# Reading a nanobody interface with ribosomal protein eL13

The starting design was a 126-residue nanobody that sat against a patch of helix and loop on its target, large ribosomal subunit protein eL13 from the TACK group.

Target sequence: MEPPKAIVKKPRLVKLGPVDPGVRRGRGFSLGELAEAGLDAKKARKLGLHVDTRRRTVHPWNVEALKKYIERLREAGVEV

Starting nanobody: EVQLVESGGGVVQPGGSLRLSCAASGFTISDYNMYWYRQAAGIERELIASIIPVGYPFYVDSVKGRFTISRDNSENTMYLQMNSLRAEDTGLYYCAKERGDFDEPPPSYSQDDYVWGQGTLVTVSS

This is the structural model for those sequences.
Amino acid sequence: MEPPKAIVKKPRLVKLGPVDPGVRRGRGFSLGELAEAGLDAKKARKLGLHVDTRRRTVHPWNVEALKKYIERLREAGVEV
Amino acid sequence: EVQLVESGGGVVQPGGSLRLSCAASGFTISDYNMYWYRQAAGIERELIASIIPVGYPFYVDSVKGRFTISRDNSENTMYLQMNSLRAEDTGLYYCAKERGDFDEPPPSYSQDDYVWGQGTLVTVSS
């Protein structure tokens, strides 16, 4: 039940061409990802979530991780 | 300057109790994820407990039910109450703070991004 970590795609390298570079741990969740889970940056930080205001992508796996975390905190009696 | 100072370590018998303190300065302890780690000789530091800004605690299975993390915001201090101590709990106990709190995106959760105290030694022996 630890705070989830944002997962982002790695940048594509010119020498690799169209090869899918995979994923890595990002610095934080985007504002769009937080908004889809019902959070703003202030609320997210109180819940131990990292925020990256420079990212503009919204990945469905990050939104799902946020929603699962929020649900578990609510079940434990934490005000979200 | 951000500093963390651990205290309260000592020698206790198996089954005994200790309360560790982590006095914080240079930041407000309730604004950050805060951690307790321990390190036995020859082993990497292991996370044992954490507390998020809203005050909710997390524990690893090996200490769950025996250890309690808490904090006193008026004293800017975090605590670890350790009960039912075992020989395998022997080690150097560190508190840690996540770094990068002046940037809108904080740094990653990596241990390389943490601010560490000096540690306090806990010895559990008969």

All structures and binding changes here were computed, not measured. Numbering is sequential along each chain, with no antibody scheme, and residues are the binder's unless marked as the target's.

CDR2 supplied a largely hydrophobic face: I52 lay against target P3, L47 and G48, Y56 against target L73, A76 and V78, and F58 along the target's N-terminus. P53 touched target K46, whose backbone hydrogen-bonded to that of V54. In CDR1, N33 hydrogen-bonded to the backbone of target G48, while E98 and Y109 in CDR3 met target H50.

## 1. F58→L/E98→A

With F58→L/E98→A, predicted association was strongly disfavored relative to the start, which remained the incumbent. Leucine still touched target M1, E2 and P3, but alanine gave up the hydrogen bond and packing with target H50. That loss was the likelier culprit, and new contacts from S50 and D103 did not compensate.

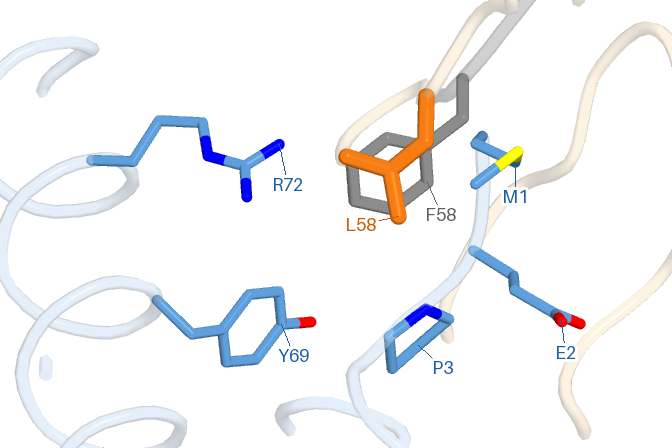
F58→L near target M1, E2, P3 and Y69, with the old side chain gray, the new one orange and target residues blue. In every panel, a dashed line is a polar contact in that particular model; the text follows the consensus of the predictions, so the two can differ.

## 2. Y56→E/P105→G

What Y56→E/P105→G produced was much weaker predicted binding, with no reliable pose. Glutamate probably suited the nonpolar target L73, A76 and V78 poorly. P105 had only grazed target R27, but glycine may have made CDR3 floppier.

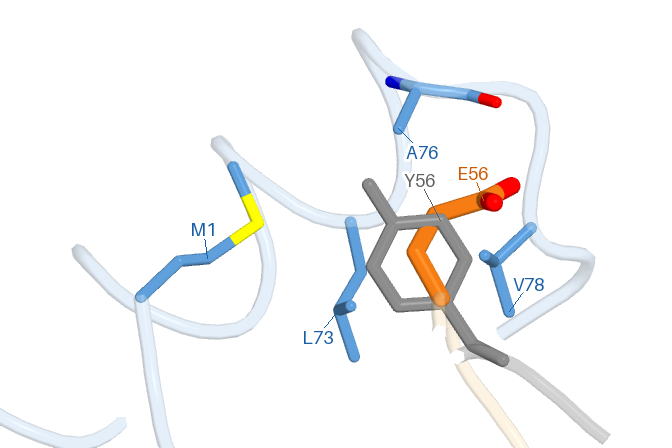
Y56→E overlaid on the earlier pose, near target L73, A76 and V78.

## 3. I52→E/E98→T

With I52→E/E98→T, the modelled hold loosened sharply, and the binder could not be placed with confidence. Burying a charge against target P3 and L47 would be costly, and threonine may have been too short to reach target H50.

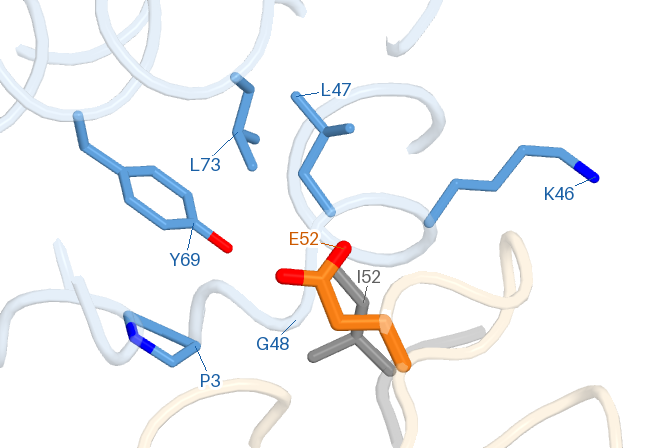
I52→E overlaid on the earlier pose, near target P3, L47 and G48.

## 4. Y56→H/F102→I/D103→K

The swaps Y56→H/F102→I/D103→K strengthened the predicted interaction, and this variant became the incumbent. Histidine's smaller ring kept target L73 and V78 while releasing target A76. Where F102 had made no lasting contact, I102 formed a backbone hydrogen bond to target R45. Position 103 went from brushing target R27 to brushing target R45, and Y109 gained a hydrogen bond to target H50. The new bonds plausibly helped, though no single swap could be credited.

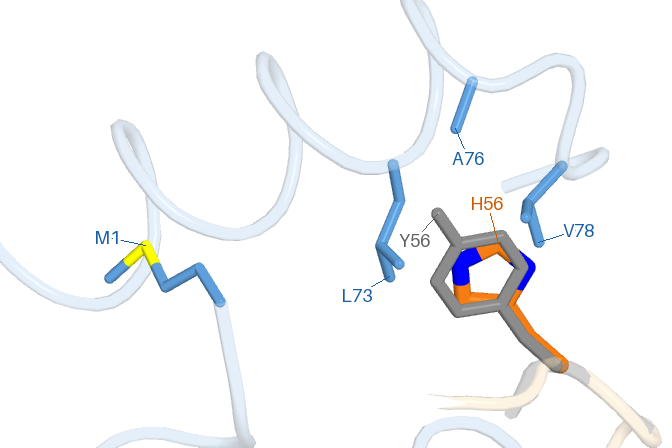
Y56→H near target L73, A76 and V78.

## 5. N33→Q/F58→Y/Y109→F

The computed interaction of the N33→Q/F58→Y/Y109→F variant suffered badly, and the pose moved. Glutamine, one carbon longer, touched target P3 instead of bonding to target G48. Y58 kept target M1 and E2 but lost target P3. F109, lacking the hydroxyl, lost both the bond to target H50 and its packing. These swaps looked conservative, but apparently disturbed a precise fit.

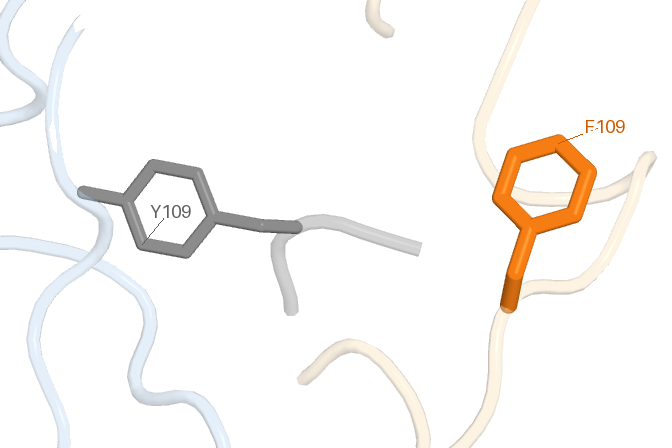
Y109→F, with the old binder overlaid on the new pose.

## 6. N33→W/Y35→K

For the binder carrying N33→W/Y35→K, predicted association was heavily disfavored relative to the incumbent, and no trustworthy pose emerged. Tryptophan was probably too bulky for asparagine's place against target G48. Y35 had no persistent contact, so lysine's part was unclear.

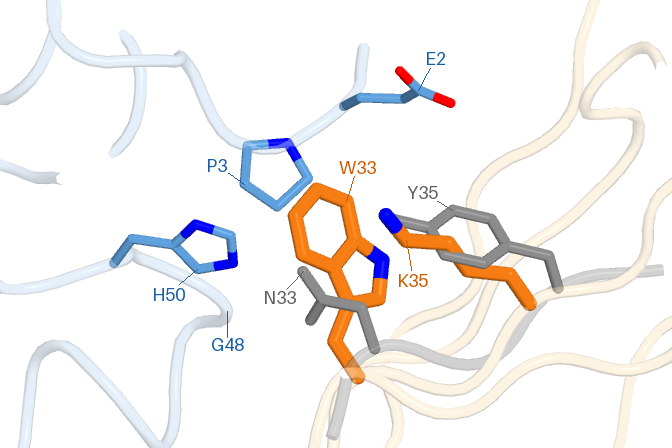
N33→W/Y35→K near target E2, P3, G48 and H50.

## 7. P53→N/F58→D

P53→N/F58→D produced far weaker predicted binding and left the placement uncertain. Aspartate removed the ring lying along the target's N-terminus and may have repelled target E2. Losing proline may also have relaxed the turn beside target K46.

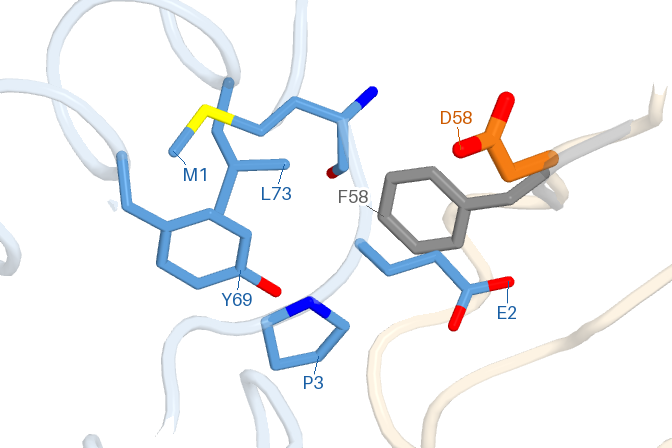
F58→D overlaid on the earlier pose, near target M1, E2 and P3.

## 8. I52→V/P106→G

With I52→V/P106→G, the predicted hold loosened. Valine kept all of isoleucine's partners, though perhaps less snugly with one carbon fewer. Position 106 left target H50 and only skimmed target R27. P107 took over against target H50, and Y109 reached target G26, without making up the difference.

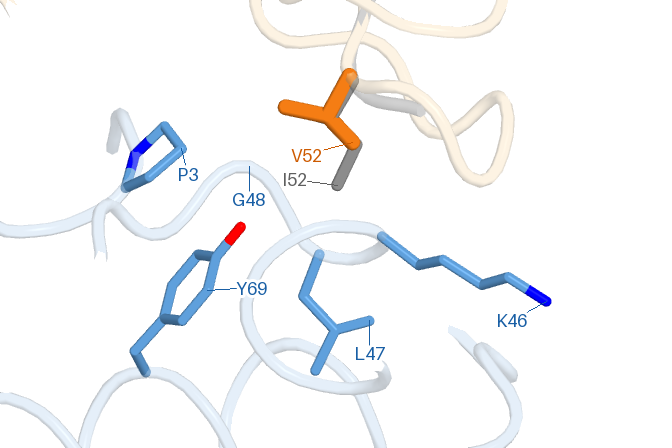
I52→V near target P3, L47 and G48.

## 9. N33→M/H56→Y

The thing to know about N33→M/H56→Y was that it weakened the modelled interaction. Tyrosine regained target A76, but methionine traded the hydrogen bond to target G48 for contact with target P3. Y109 also lost its bond to target H50, and P105 left target R27. The polar losses seemingly outweighed the added packing.

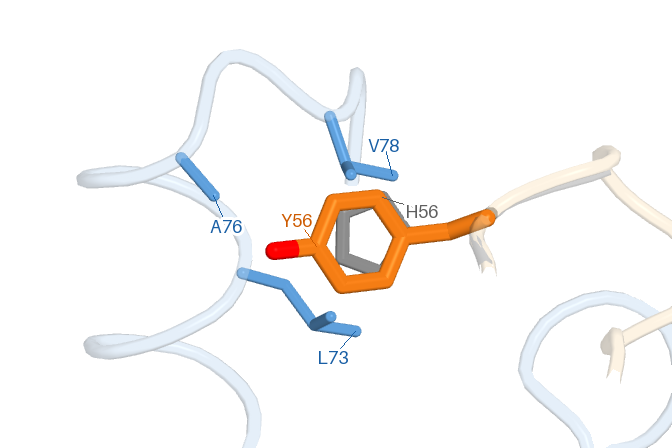
H56→Y near target L73, A76 and V78.

## 10. I52→R/Y109→V

The predicted interaction of the I52→R/Y109→V variant suffered greatly, with no dependable pose. Arginine probably brought too much length and charge to the site by target P3 and L47. Valine lacked the ring and hydroxyl with which tyrosine had engaged target K5, R25 and H50.

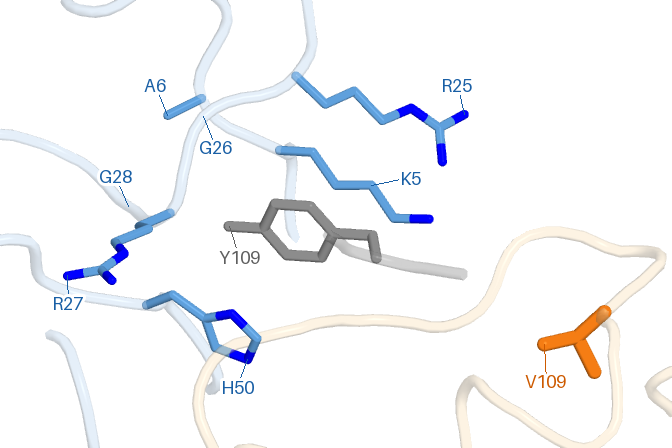
Y109→V overlaid on the earlier pose, near target K5, R25 and H50.

## 11. S50→R/Y109→D

For S50→R/Y109→D, computed association was disfavored relative to the incumbent. Serine had hardly reached target E2, whereas arginine formed a salt bridge with it and touched target P3. Aspartate, however, lost target K5 and H50 and only grazed target R25. The new charge pair apparently could not repay the loss of tyrosine.

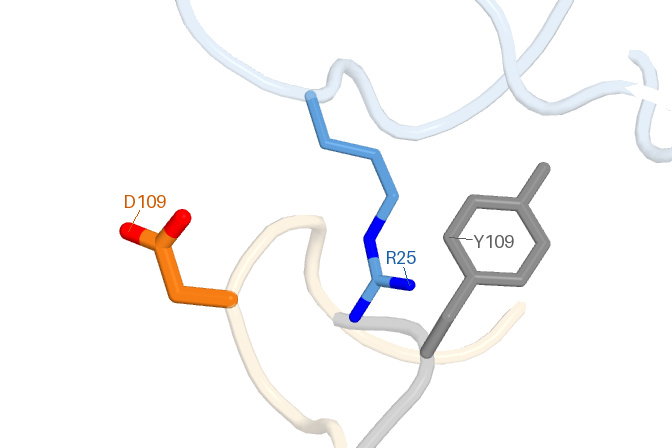
Y109→D near target R25, with the old binder overlaid on the new pose.

## 12. Y35→T/P53→V

What Y35→T/P53→V produced was much weaker modelled binding. Local contacts did not explain it: neither residue at 35 held the target, and valine still touched target K46. The damage may have been indirect, since N33 lost target G48 and I52 lost target P3, despite gains at V54 and Y109.

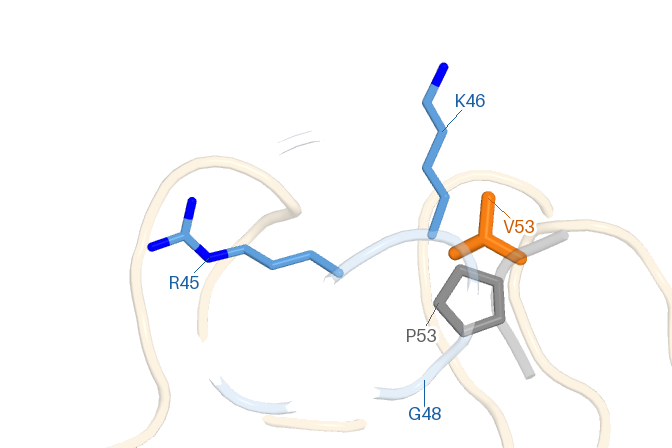
P53→V near target R45, K46 and G48.

## 13. N33→P/P53→L

With N33→P/P53→L, the expected hold loosened drastically, and the binder found no convincing position. Proline at 33 had no side-chain donor for target G48, and removing proline at 53 may have reshaped CDR2 beside target K46.

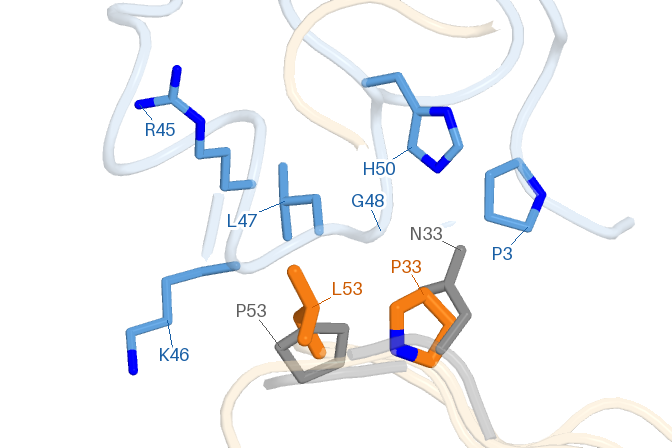
N33→P/P53→L overlaid on the earlier pose, near target K46, L47 and G48.

## 14. I52→P/V54→I/F58→L

The swaps I52→P/V54→I/F58→L severely weakened the predicted interaction and left the pose unresolved. A second proline beside P53 probably distorted CDR2, threatening both the packing on target L47 and the backbone bond from position 54 to target K46. The two milder swaps could not be judged separately.

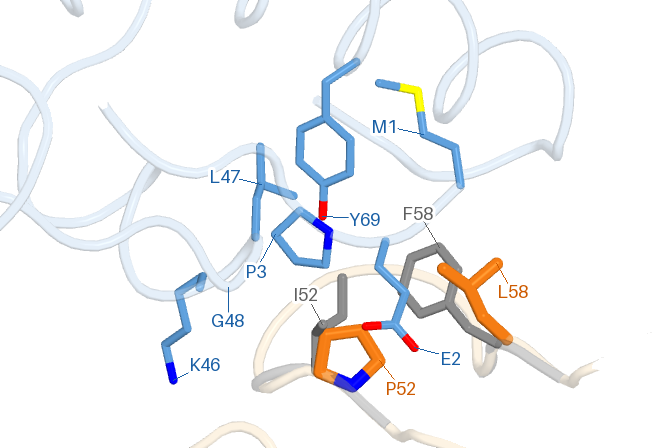
I52→P/F58→L overlaid on the earlier pose, near target M1, E2, P3 and L47.

## 15. Y35→H/P106→H

The predicted interaction of the Y35→H/P106→H variant benefited, making it the incumbent. Neither histidine explained this directly: position 35 went from no steady contact to brushing target E2, and position 106 lost target H50.

The pose shifted, however. F58 reached target L73, while E98 gained a salt bridge with target K5 and packing against target H50. These gains presumably outweighed the loss of the I102 bond to target R45, the P105 contact with target R27 and the Y109 contact with target K5.

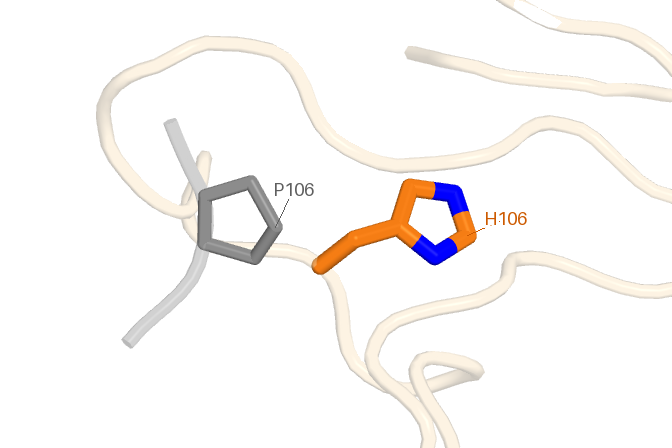
P106→H, with the old binder overlaid on the new pose.

## 16. N33→M/F58→L

For the binder carrying N33→M/F58→L, predicted association was strongly disfavored relative to the new incumbent. It docked differently, with M33 against target I7, V23 and R24 and L58 against target V23 and W61. Losing both the bond to target G48 and the ring spanning target P3, Y69 and L73 probably unseated it.

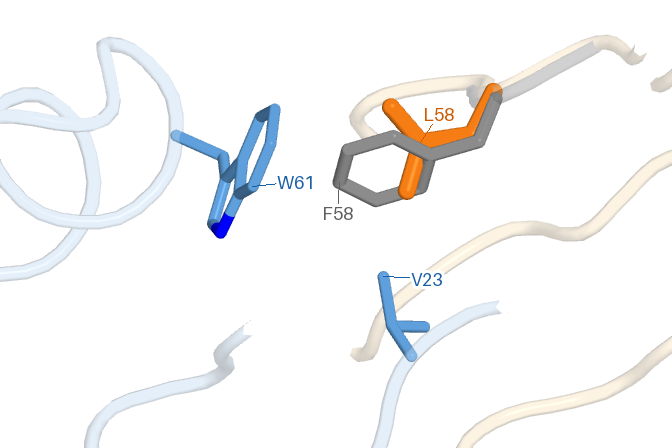
F58→L near target V23 and W61, with the old binder overlaid on the new pose.

## The best design and what the target wants

Variant 15 was best overall, with far better predicted binding than the start. It carried Y35→H/Y56→H/F102→I/D103→K/P106→H.

Final nanobody: EVQLVESGGGVVQPGGSLRLSCAASGFTISDYNMHWYRQAAGIERELIASIIPVGHPFYVDSVKGRFTISRDNSENTMYLQMNSLRAEDTGLYYCAKERGDIKEPHPSYSQDDYVWGQGTLVTVSS

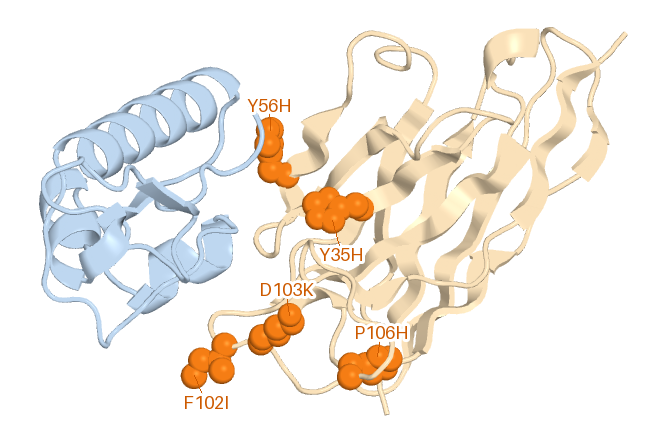
The final complex, with the target pale blue, the binder pale orange and side chains changed from the start as orange spheres.

The predictions favored a mostly nonpolar CDR2: isoleucine at 52 against target P3 and L47, proline at 53 beside the backbone bond from V54, a ring at 56 on target L73 and V78, and phenylalanine at 58 across the target's N-terminus and helix.

Around that core they favored well-placed polar groups, notably the short amide of N33 for target G48 and the carboxylate of E98 for target K5 and H50. In the final model, S50 also hydrogen-bonded to target E2, R99 bonded to target R27 and H50, and D101 formed a salt bridge with target R45. Every variant replacing Y109 fared worse, although it was not a main contact in the final pose.

Because swaps always came in combinations, these preferences remained inferences. On that footing, the predictions favored keeping charge out of positions 52, 56 and 58, leaving N33 and P53 alone, and seeking gains at the edges of the interface.